Biochemist: The target is a DUF4019 domain-containing protein from a Myxococcales bacterium.

Its sequence: MGSPSKLSPWSLCLILACSSCSASPPRHHPADAAAREWLALLDARRYGETWTEGSEQLRLGVSQEGWARALKGVHAESGAFEHRELHAIREMNRVRNLLEPGEFVIVQYESQYQKLPGVETLVLHHEGDAWRVSGYRVEPKMPWD

The starting antibody Fv, numbered sequentially along each chain: VH: EVQLVQSGAEVKKPGASVKVSCKASGYSLAFYAIYWVRQAPGQGLEWIGEIEAQFGFENFNEKFKSRATLTVDTSTSTAYLELSSLRSEDTAVYYCARKLPRDYWGQGTLVTVSS VL: DIQMTQSPSSLSASVGDRVTITCKASQNVGSFVAWFQQKPGKAPKGLIRSSNKLLSGVPSRFSGSGSGTDFTLTISSLQPEDFATYYCQQYLVSTLTFGQGTKVEIK

Computed backbone of the complex, before any changes:
Amino acid sequence: MGSPSKLSPWSLCLILACSSCSASPPRHHPADAAAREWLALLDARRYGETWTEGSEQLRLGVSQEGWARALKGVHAESGAFEHRELHAIREMNRVRNLLEPGEFVIVQYESQYQKLPGVETLVLHHEGDAWRVSGYRVEPKMPWD
Amino acid sequence: EVQLVQSGAEVKKPGASVKVSCKASGYSLAFYAIYWVRQAPGQGLEWIGEIEAQFGFENFNEKFKSRATLTVDTSTSTAYLELSSLRSEDTAVYYCARKLPRDYWGQGTLVTVSS
Amino acid sequence: DIQMTQSPSSLSASVGDRVTITCKASQNVGSFVAWFQQKPGKAPKGLIRSSNKLLSGVPSRFSGSGSGTDFTLTISSLQPEDFATYYCQQYLVSTLTFGQGTKVEIK
Repeated sequence: MGSPSKLSPWSLCLILACSSCSASPPRHHPADAAAREWLALLDARRYGETWTEGSEQLRLGVSQEGWARALKGVHAESGAFEHRELHAIREMNRVRNLLEPGEFVIVQYESQYQKLPGVETLVLHHEGDAWRVSGYRVEPKMPWD
Repeated sequence: EVQLVQSGAEVKKPGASVKVSCKASGYSLAFYAIYWVRQAPGQGLEWIGEIEAQFGFENFNEKFKSRATLTVDTSTSTAYLELSSLRSEDTAVYYCARKLPRDYWGQGTLVTVSS
Repeated sequence: DIQMTQSPSSLSASVGDRVTITCKASQNVGSFVAWFQQKPGKAPKGLIRSSNKLLSGVPSRFSGSGSGTDFTLTISSLQPEDFATYYCQQYLVSTLTFGQGTKVEIK
């Protein structure tokens, strides 16, 4: 258990996406479950609620309107969500300038939206008894990947 | 295509430092973690750490945490591993890698530490 | 740290043989295990992620299985290019660890 960090540049790092298919392995880490609950809002295009359900760090770093606009832009051409497979969960034991050890987890998925195979990366912050999303990025898979 | 090209072999004395570079082409280092792995002669693989520049996170094998520094220079598309206070046990081939969505590995950099 | 123990340390096999390599984690790592192949003088190459997910470009004769603590890499019909050293790796926790390696040699 550690202290939350100050404002983070990842609140500003929303990225475009592309497509692939896979089923998830079993969900054992609380951050995976929390990420999937948050992603359900994203997949339903409820972008304002993804901000509301985000961490305090996220909400301090960007306005709800700015956040929602960025996500809308990232997924404007992605099409319907199809599936995602958990690739990795990585507890962070060191983060430059921004985080205490043990307070953040990175969750990565290989994901498929109808028009967008990608790799989704989420940063989750442990706040009280809950894991809350502090950052989201999707990178399109290029044909050579 | 994605390529990771590492700096050339180094010979160092005990107590010195070494800085190995890893130049990426075909993608942006800002968006993917770079992993560092080493392999002593005749030995297995040993993970050193990883760095992801966009979110600013790093993870280190505790064994190297006090002596290793990982950096990324996105303007030159180059990642660096610096290992200080070298000992003979640090003689190894050092690899950089990107593992997701598809793995790519550098060609390796031999670092030799001898008197 | 989580220790990954491979068995056997080495094996000899003929072309066409079915080869099985096991990897045991010192604690439950779920499905977060990868397998790598390495030929002498070359960088490692990823084969399997998530215990059983074959990476792009890897021949279908390779397969992986297991969850929890016990994991297996299988080569269904060994080919000449498969003589190499194989490593498992857990990536559940922050410190990634590799198994000690299994060398597959021609008989």

Structural biologist: All structures and outcomes here come from computation, not from experiment.

Biochemist: The first candidate has aspartate in place of heavy-chain Pro101, and tyrosine in place of both light-chain Ser31 and Phe32. How does it fare?

Structural biologist: It comes out behind the starting design in the prediction. Neither is placed reliably on the target, so contacts cannot explain these CDR-H3 and CDR-L1 mutations. The starting design stays.

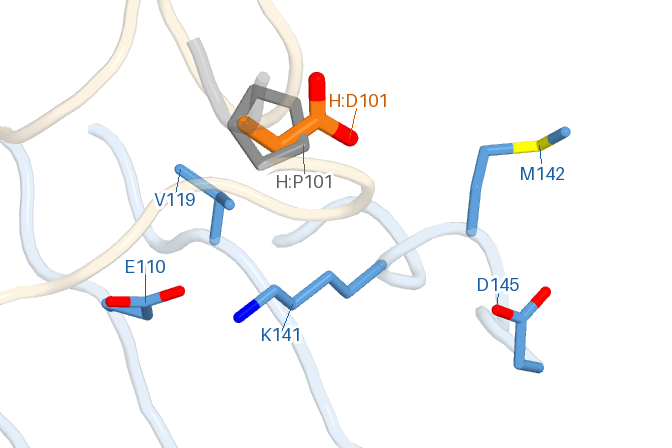
Aspartate in place of heavy-chain Pro101 near target Val119, Lys141 and Asp145, with the old side chain gray, the new one orange and target residues blue. Dashes in these pictures mark polar contacts in a single prediction; the text counts only contacts that most of the models share.

Biochemist: What about threonine in place of heavy-chain Glu58, in CDR-H2?

Structural biologist: Predicted affinity falls. The binding position remains uncertain, leaving no structural explanation, and the mutation is dropped.

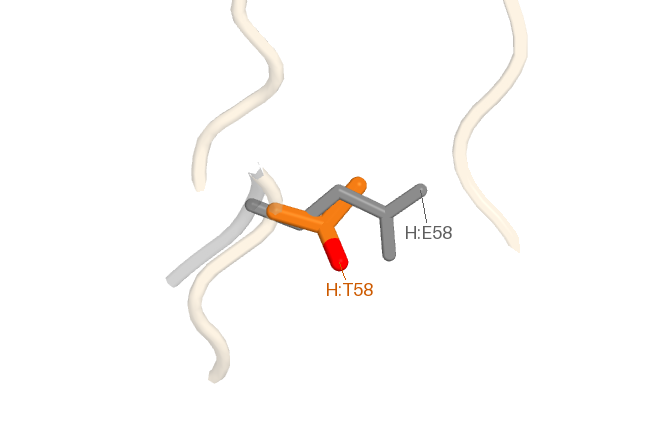
Threonine in place of heavy-chain Glu58, with the old binder overlaid on the new pose and no target residue near enough to draw.

Biochemist: And asparagine in place of heavy-chain Phe31, in CDR-H1?

Structural biologist: That is predicted to be beneficial, and a well-defined complex emerges. Asn31 rests against target Arg137 and Glu139, hydrogen bonding to the arginine through its backbone and also to the glutamate. A small polar amide probably suits this charged patch better than a greasy ring. This becomes the best design so far.

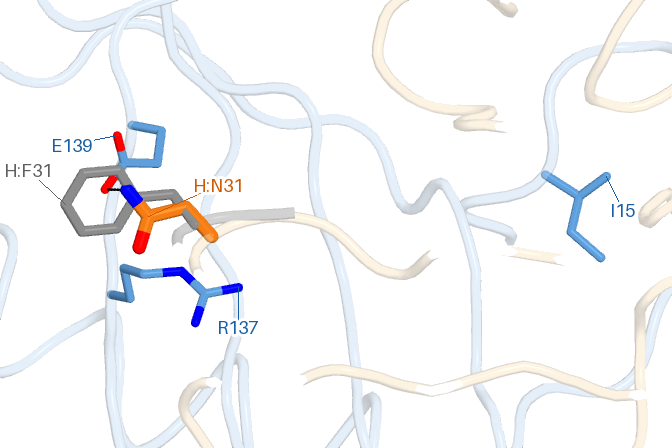
Asparagine in place of heavy-chain Phe31, with target Arg137 and Glu139.

Biochemist: Next come glycine in place of heavy-chain Asn59, valine in place of heavy-chain Tyr104, and leucine in place of light-chain Arg49.

Structural biologist: The candidate is a poorer predicted binder and is set aside. Asn59 hydrogen bonds to the target backbone at Glu91 and Asn93, Tyr104 bonds to target Asp145, and framework Arg49 forms salt bridges with target Glu85 and Glu110. None of the replacement side chains can do that, and the pose becomes uncertain, though no single mutation can be blamed.

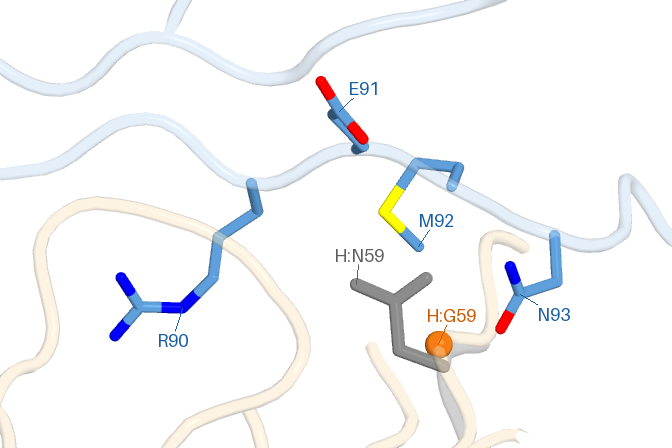
Glycine in place of heavy-chain Asn59, with target Glu91, Met92 and Asn93.

Biochemist: What happens with aspartate in place of heavy-chain Glu50 and asparagine in place of heavy-chain Leu100?

Structural biologist: Predicted affinity falls sharply, with no dependable pose. Glu50 forms a salt bridge with target Arg90, while Leu100 in CDR-H3 lies against target His87, Gln108, Glu110 and Val119. The shorter acid may not reach, or the amide may fill that surface poorly. Neither is kept.

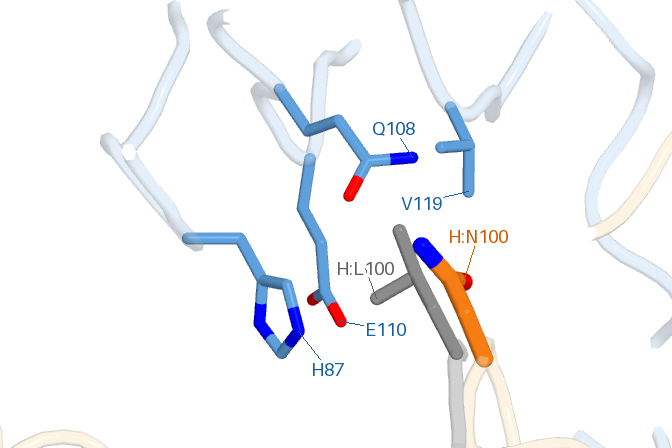
Asparagine in place of heavy-chain Leu100, overlaid on the earlier pose, with target His87, Gln108, Glu110 and Val119.

Biochemist: Suppose we have arginine in place of heavy-chain Tyr35, again with leucine in place of light-chain Arg49?

Structural biologist: The pair is predicted to be strongly deleterious and is discarded. Tyr35 hydrogen bonds to target Arg90, so arginine there could bring like charges together, while leucine forfeits the salt bridges of Arg49. Both explanations are tentative, since the model cannot place this candidate reliably.

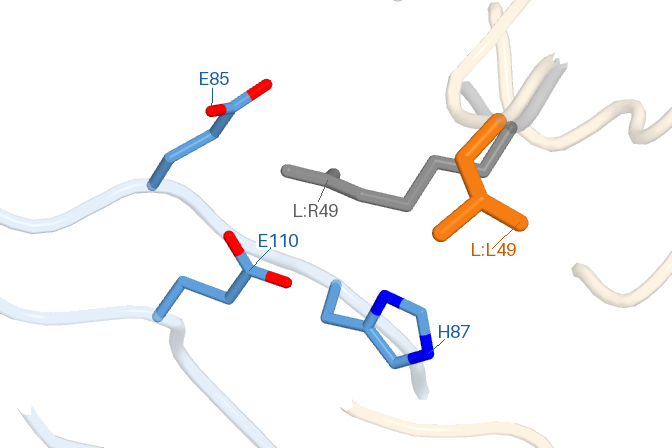
Leucine in place of light-chain Arg49, overlaid on the earlier pose, with target Glu85, His87 and Glu110.

Biochemist: How about aspartate in place of heavy-chain Glu52, histidine in place of heavy-chain Asn59, and aspartate in place of light-chain Ser94?

Structural biologist: Together they are predicted to be roughly neutral. Asp52 preserves the salt bridge to target Arg137, and His59 retains a hydrogen bond to the backbone of target Glu91. Asp94, however, puts negative charge beside that glutamate, where serine simply nestled. New bonds to target Arg94 may offset this and some lost packing elsewhere. The best design so far is unchanged.

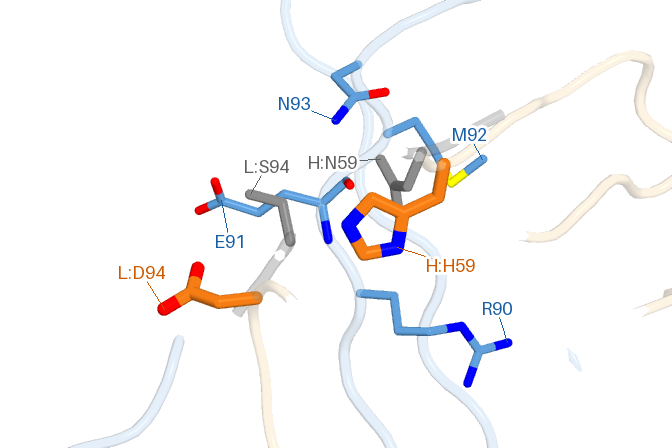
Histidine in place of heavy-chain Asn59 and aspartate in place of light-chain Ser94, with target Arg90 through Asn93.

Biochemist: What does phenylalanine in place of heavy-chain Leu100 do?

Structural biologist: The candidate is predicted to bind more tightly, and it is carried forward. The ring meets the same target residues as leucine: His87, Gln108, Glu110 and Val119. Presumably its broad, flat face covers these strands more fully.

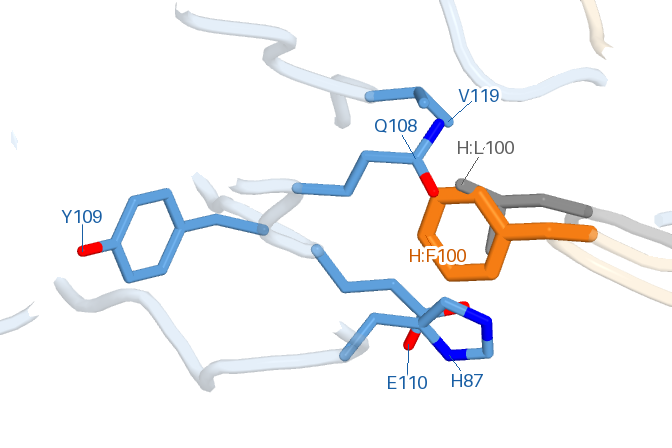
Phenylalanine in place of heavy-chain Leu100, with target His87, Gln108, Glu110 and Val119.

Biochemist: And tyrosine in place of heavy-chain Phe55, in CDR-H2?

Structural biologist: It comes out far behind in the prediction, so phenylalanine stays. Phe55 sits against target Thr121, Val123 and Arg137, whereas the tyrosine version has no trustworthy pose. The added hydroxyl may lack room, or be buried without a partner.

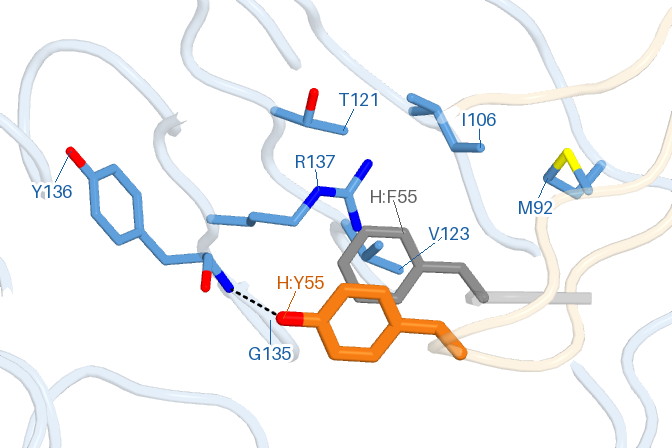
Tyrosine in place of heavy-chain Phe55, with target Thr121, Val123 and Arg137.

Biochemist: Now take glutamate in place of heavy-chain Lys99, glutamate in place of light-chain Gly30, and arginine in place of light-chain Ser94.

Structural biologist: Predicted affinity rises, making this the best design so far. Lys99 has no consistent target partner, and Gly30 and Ser94 only graze the surface. Now Glu99 hydrogen bonds to target His87, Glu30 bonds to target His28, and Arg94 forms a salt bridge with target Glu91, which the earlier aspartate faced with like charge. Each finds a complementary partner, but the credit cannot be divided.

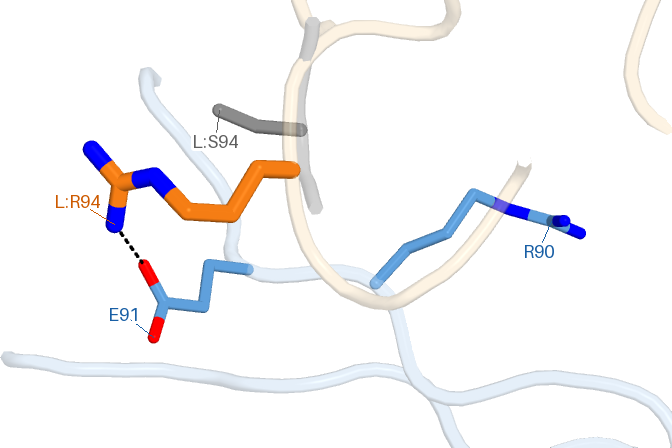
Arginine in place of light-chain Ser94, with target Arg90 and Glu91.

Biochemist: What about serine in place of both heavy-chain Glu58 and Asn59?

Structural biologist: The prediction is weaker binding, and neither is retained. Glu58 forms salt bridges with target Arg94 and Arg96, and Asn59 hydrogen bonds to target Glu91 and Asn93. With serines the pose shifts: Ser58 makes only a backbone bond to Asn93, and Ser59 hardly reaches the target. Short, uncharged side chains seem ill suited to this basic loop.

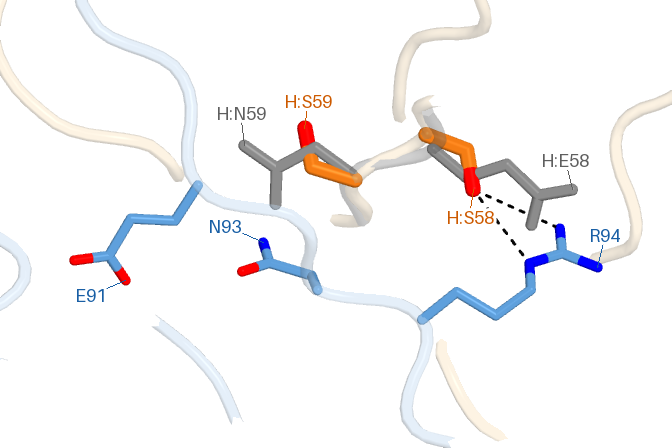
Serine in place of heavy-chain Glu58 and Asn59, with the old binder overlaid on the new pose beside target Glu91, Asn93 and Arg94.

Biochemist: And tyrosine in place of heavy-chain Phe57, with methionine in place of heavy-chain Phe100?

Structural biologist: This is a poorer predicted binder, so both phenylalanines stay. Tyr57 still lies against target Met92 and Ile106, and Met100 keeps the ring's neighbors, so the contacts don't explain it. Flexible methionine might fit less snugly, but that is conjecture.

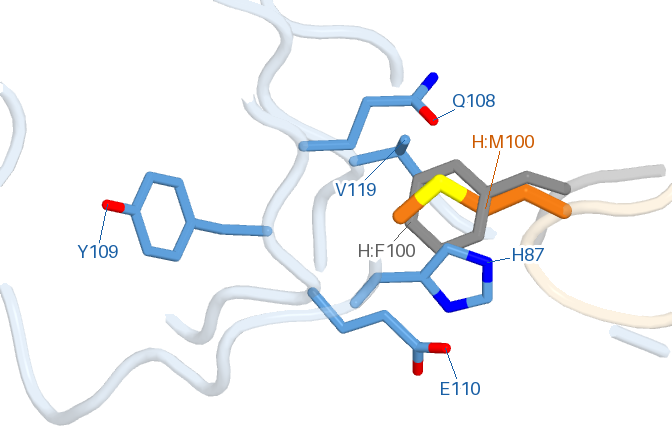
Methionine in place of heavy-chain Phe100, with target His87, Gln108, Glu110 and Val119.

Biochemist: How does threonine in place of heavy-chain Glu58 fare alongside serine in place of light-chain Phe32?

Structural biologist: Predicted affinity falls steeply, and both are dropped. Thr58 loses the salt bridges to target Arg94 and Arg96 and merely brushes Met92 and Asn93. Ser32 trades the ring's packing against target Leu86, His87 and Ala88 for a hydrogen bond to the His87 backbone. Heavy-chain Phe55 also loses some packing, and new contacts elsewhere apparently don't compensate.

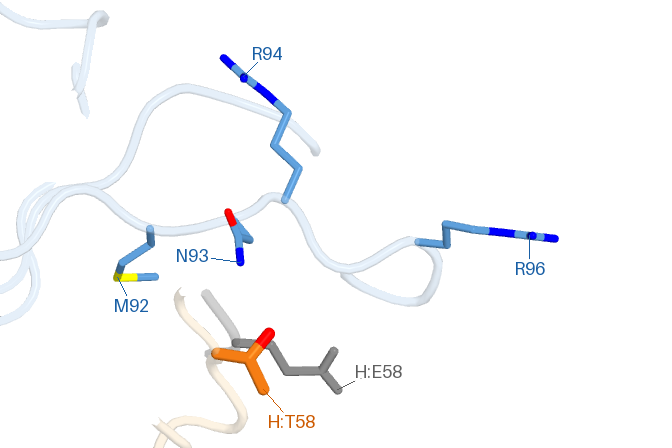
Threonine in place of heavy-chain Glu58, with target Met92, Asn93, Arg94 and Arg96.

Biochemist: What if tyrosine in place of heavy-chain Phe57 comes with tyrosine in place of light-chain Val93?

Structural biologist: That comes out ahead in the prediction and becomes the best design so far. Val93 in CDR-L3 only skims the target. Tyr93 packs against target His29, Ile89 and Glu91 and hydrogen bonds to the His29 backbone, while its own backbone bonds along the strand from Ile89 to Glu91. Tyr57 adds target Val95 to its neighbors. Tyr93 looks the likelier contributor, but neither appears alone.

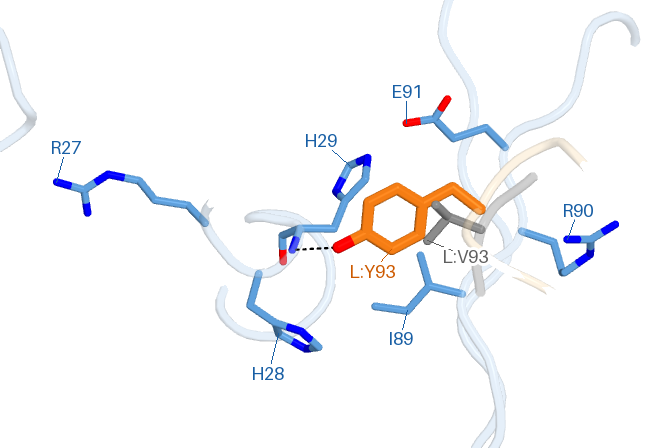
Tyrosine in place of light-chain Val93, with target His29, Ile89, Arg90 and Glu91.

Biochemist: And serine in place of light-chain Phe32 by itself?

Structural biologist: It is predicted to bind much more weakly and is not kept. Phe32 here packs against target His28, Leu86 and Ile89. Serine again bonds to the target's His87 backbone, but light-chain Tyr93 loses its hold on target His29, and light-chain Glu30 stops packing against His28. The ring probably both covers a hydrophobic patch and supports its neighbors.

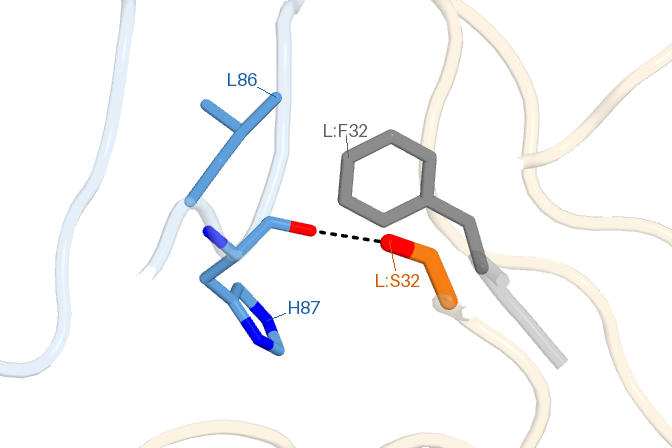
Serine in place of light-chain Phe32, with the old binder overlaid on the new pose beside target Leu86 and His87.

Biochemist: Which design is best overall?

Structural biologist: The one carrying heavy-chain Asn31, Tyr57, Glu99 and Phe100 with light-chain Glu30, Tyr93 and Arg94. It is a far better predicted binder than the start, with a confidently modelled interface.

Its sequences: VH: EVQLVQSGAEVKKPGASVKVSCKASGYSLANYAIYWVRQAPGQGLEWIGEIEAQFGYENFNEKFKSRATLTVDTSTSTAYLELSSLRSEDTAVYYCAREFPRDYWGQGTLVTVSS VL: DIQMTQSPSSLSASVGDRVTITCKASQNVESFVAWFQQKPGKAPKGLIRSSNKLLSGVPSRFSGSGSGTDFTLTISSLQPEDFATYYCQQYLYRTLTFGQGTKVEIK

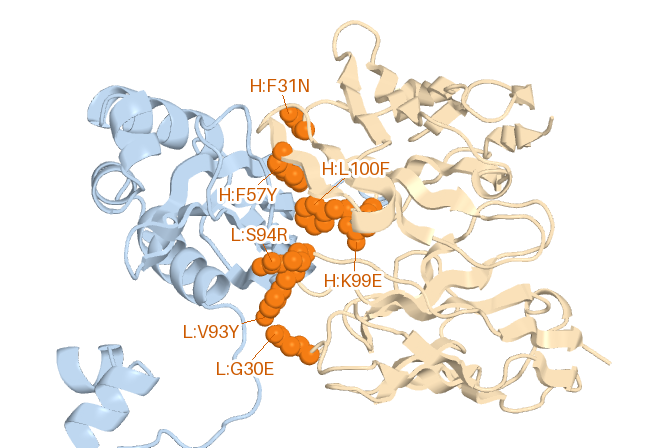
The whole final complex, with the target pale blue, the binder pale orange and side chains that differ from the start as orange spheres.

Biochemist: So what does this target want from a binder?

Structural biologist: The predictions favor aromatic rings over its strands, with complementary polar groups around them. The clearest cases are phenylalanine at heavy-chain 55 near target Val123, at heavy-chain 100 near Val119, and at light-chain 32 near Leu86 and Ile89, plus asparagine at heavy-chain 31 beside Arg137 and Glu139.

The modelled interface also uses acids at heavy-chain 50, 52 and 58, facing target Arg90, Arg137 and Arg94 respectively. Supported only as parts of combinations are tyrosines at heavy-chain 57 and light-chain 93, glutamates at heavy-chain 99 and light-chain 30 facing target histidines, and arginine at light-chain 94 facing target Glu91.

The predictions argue against a hydroxyl on heavy-chain Phe55, serine at light-chain 32, and short, neutral replacements for heavy-chain Glu58. Less certainly, they disfavor removing light-chain Arg49 or putting positive charge beside target Arg90.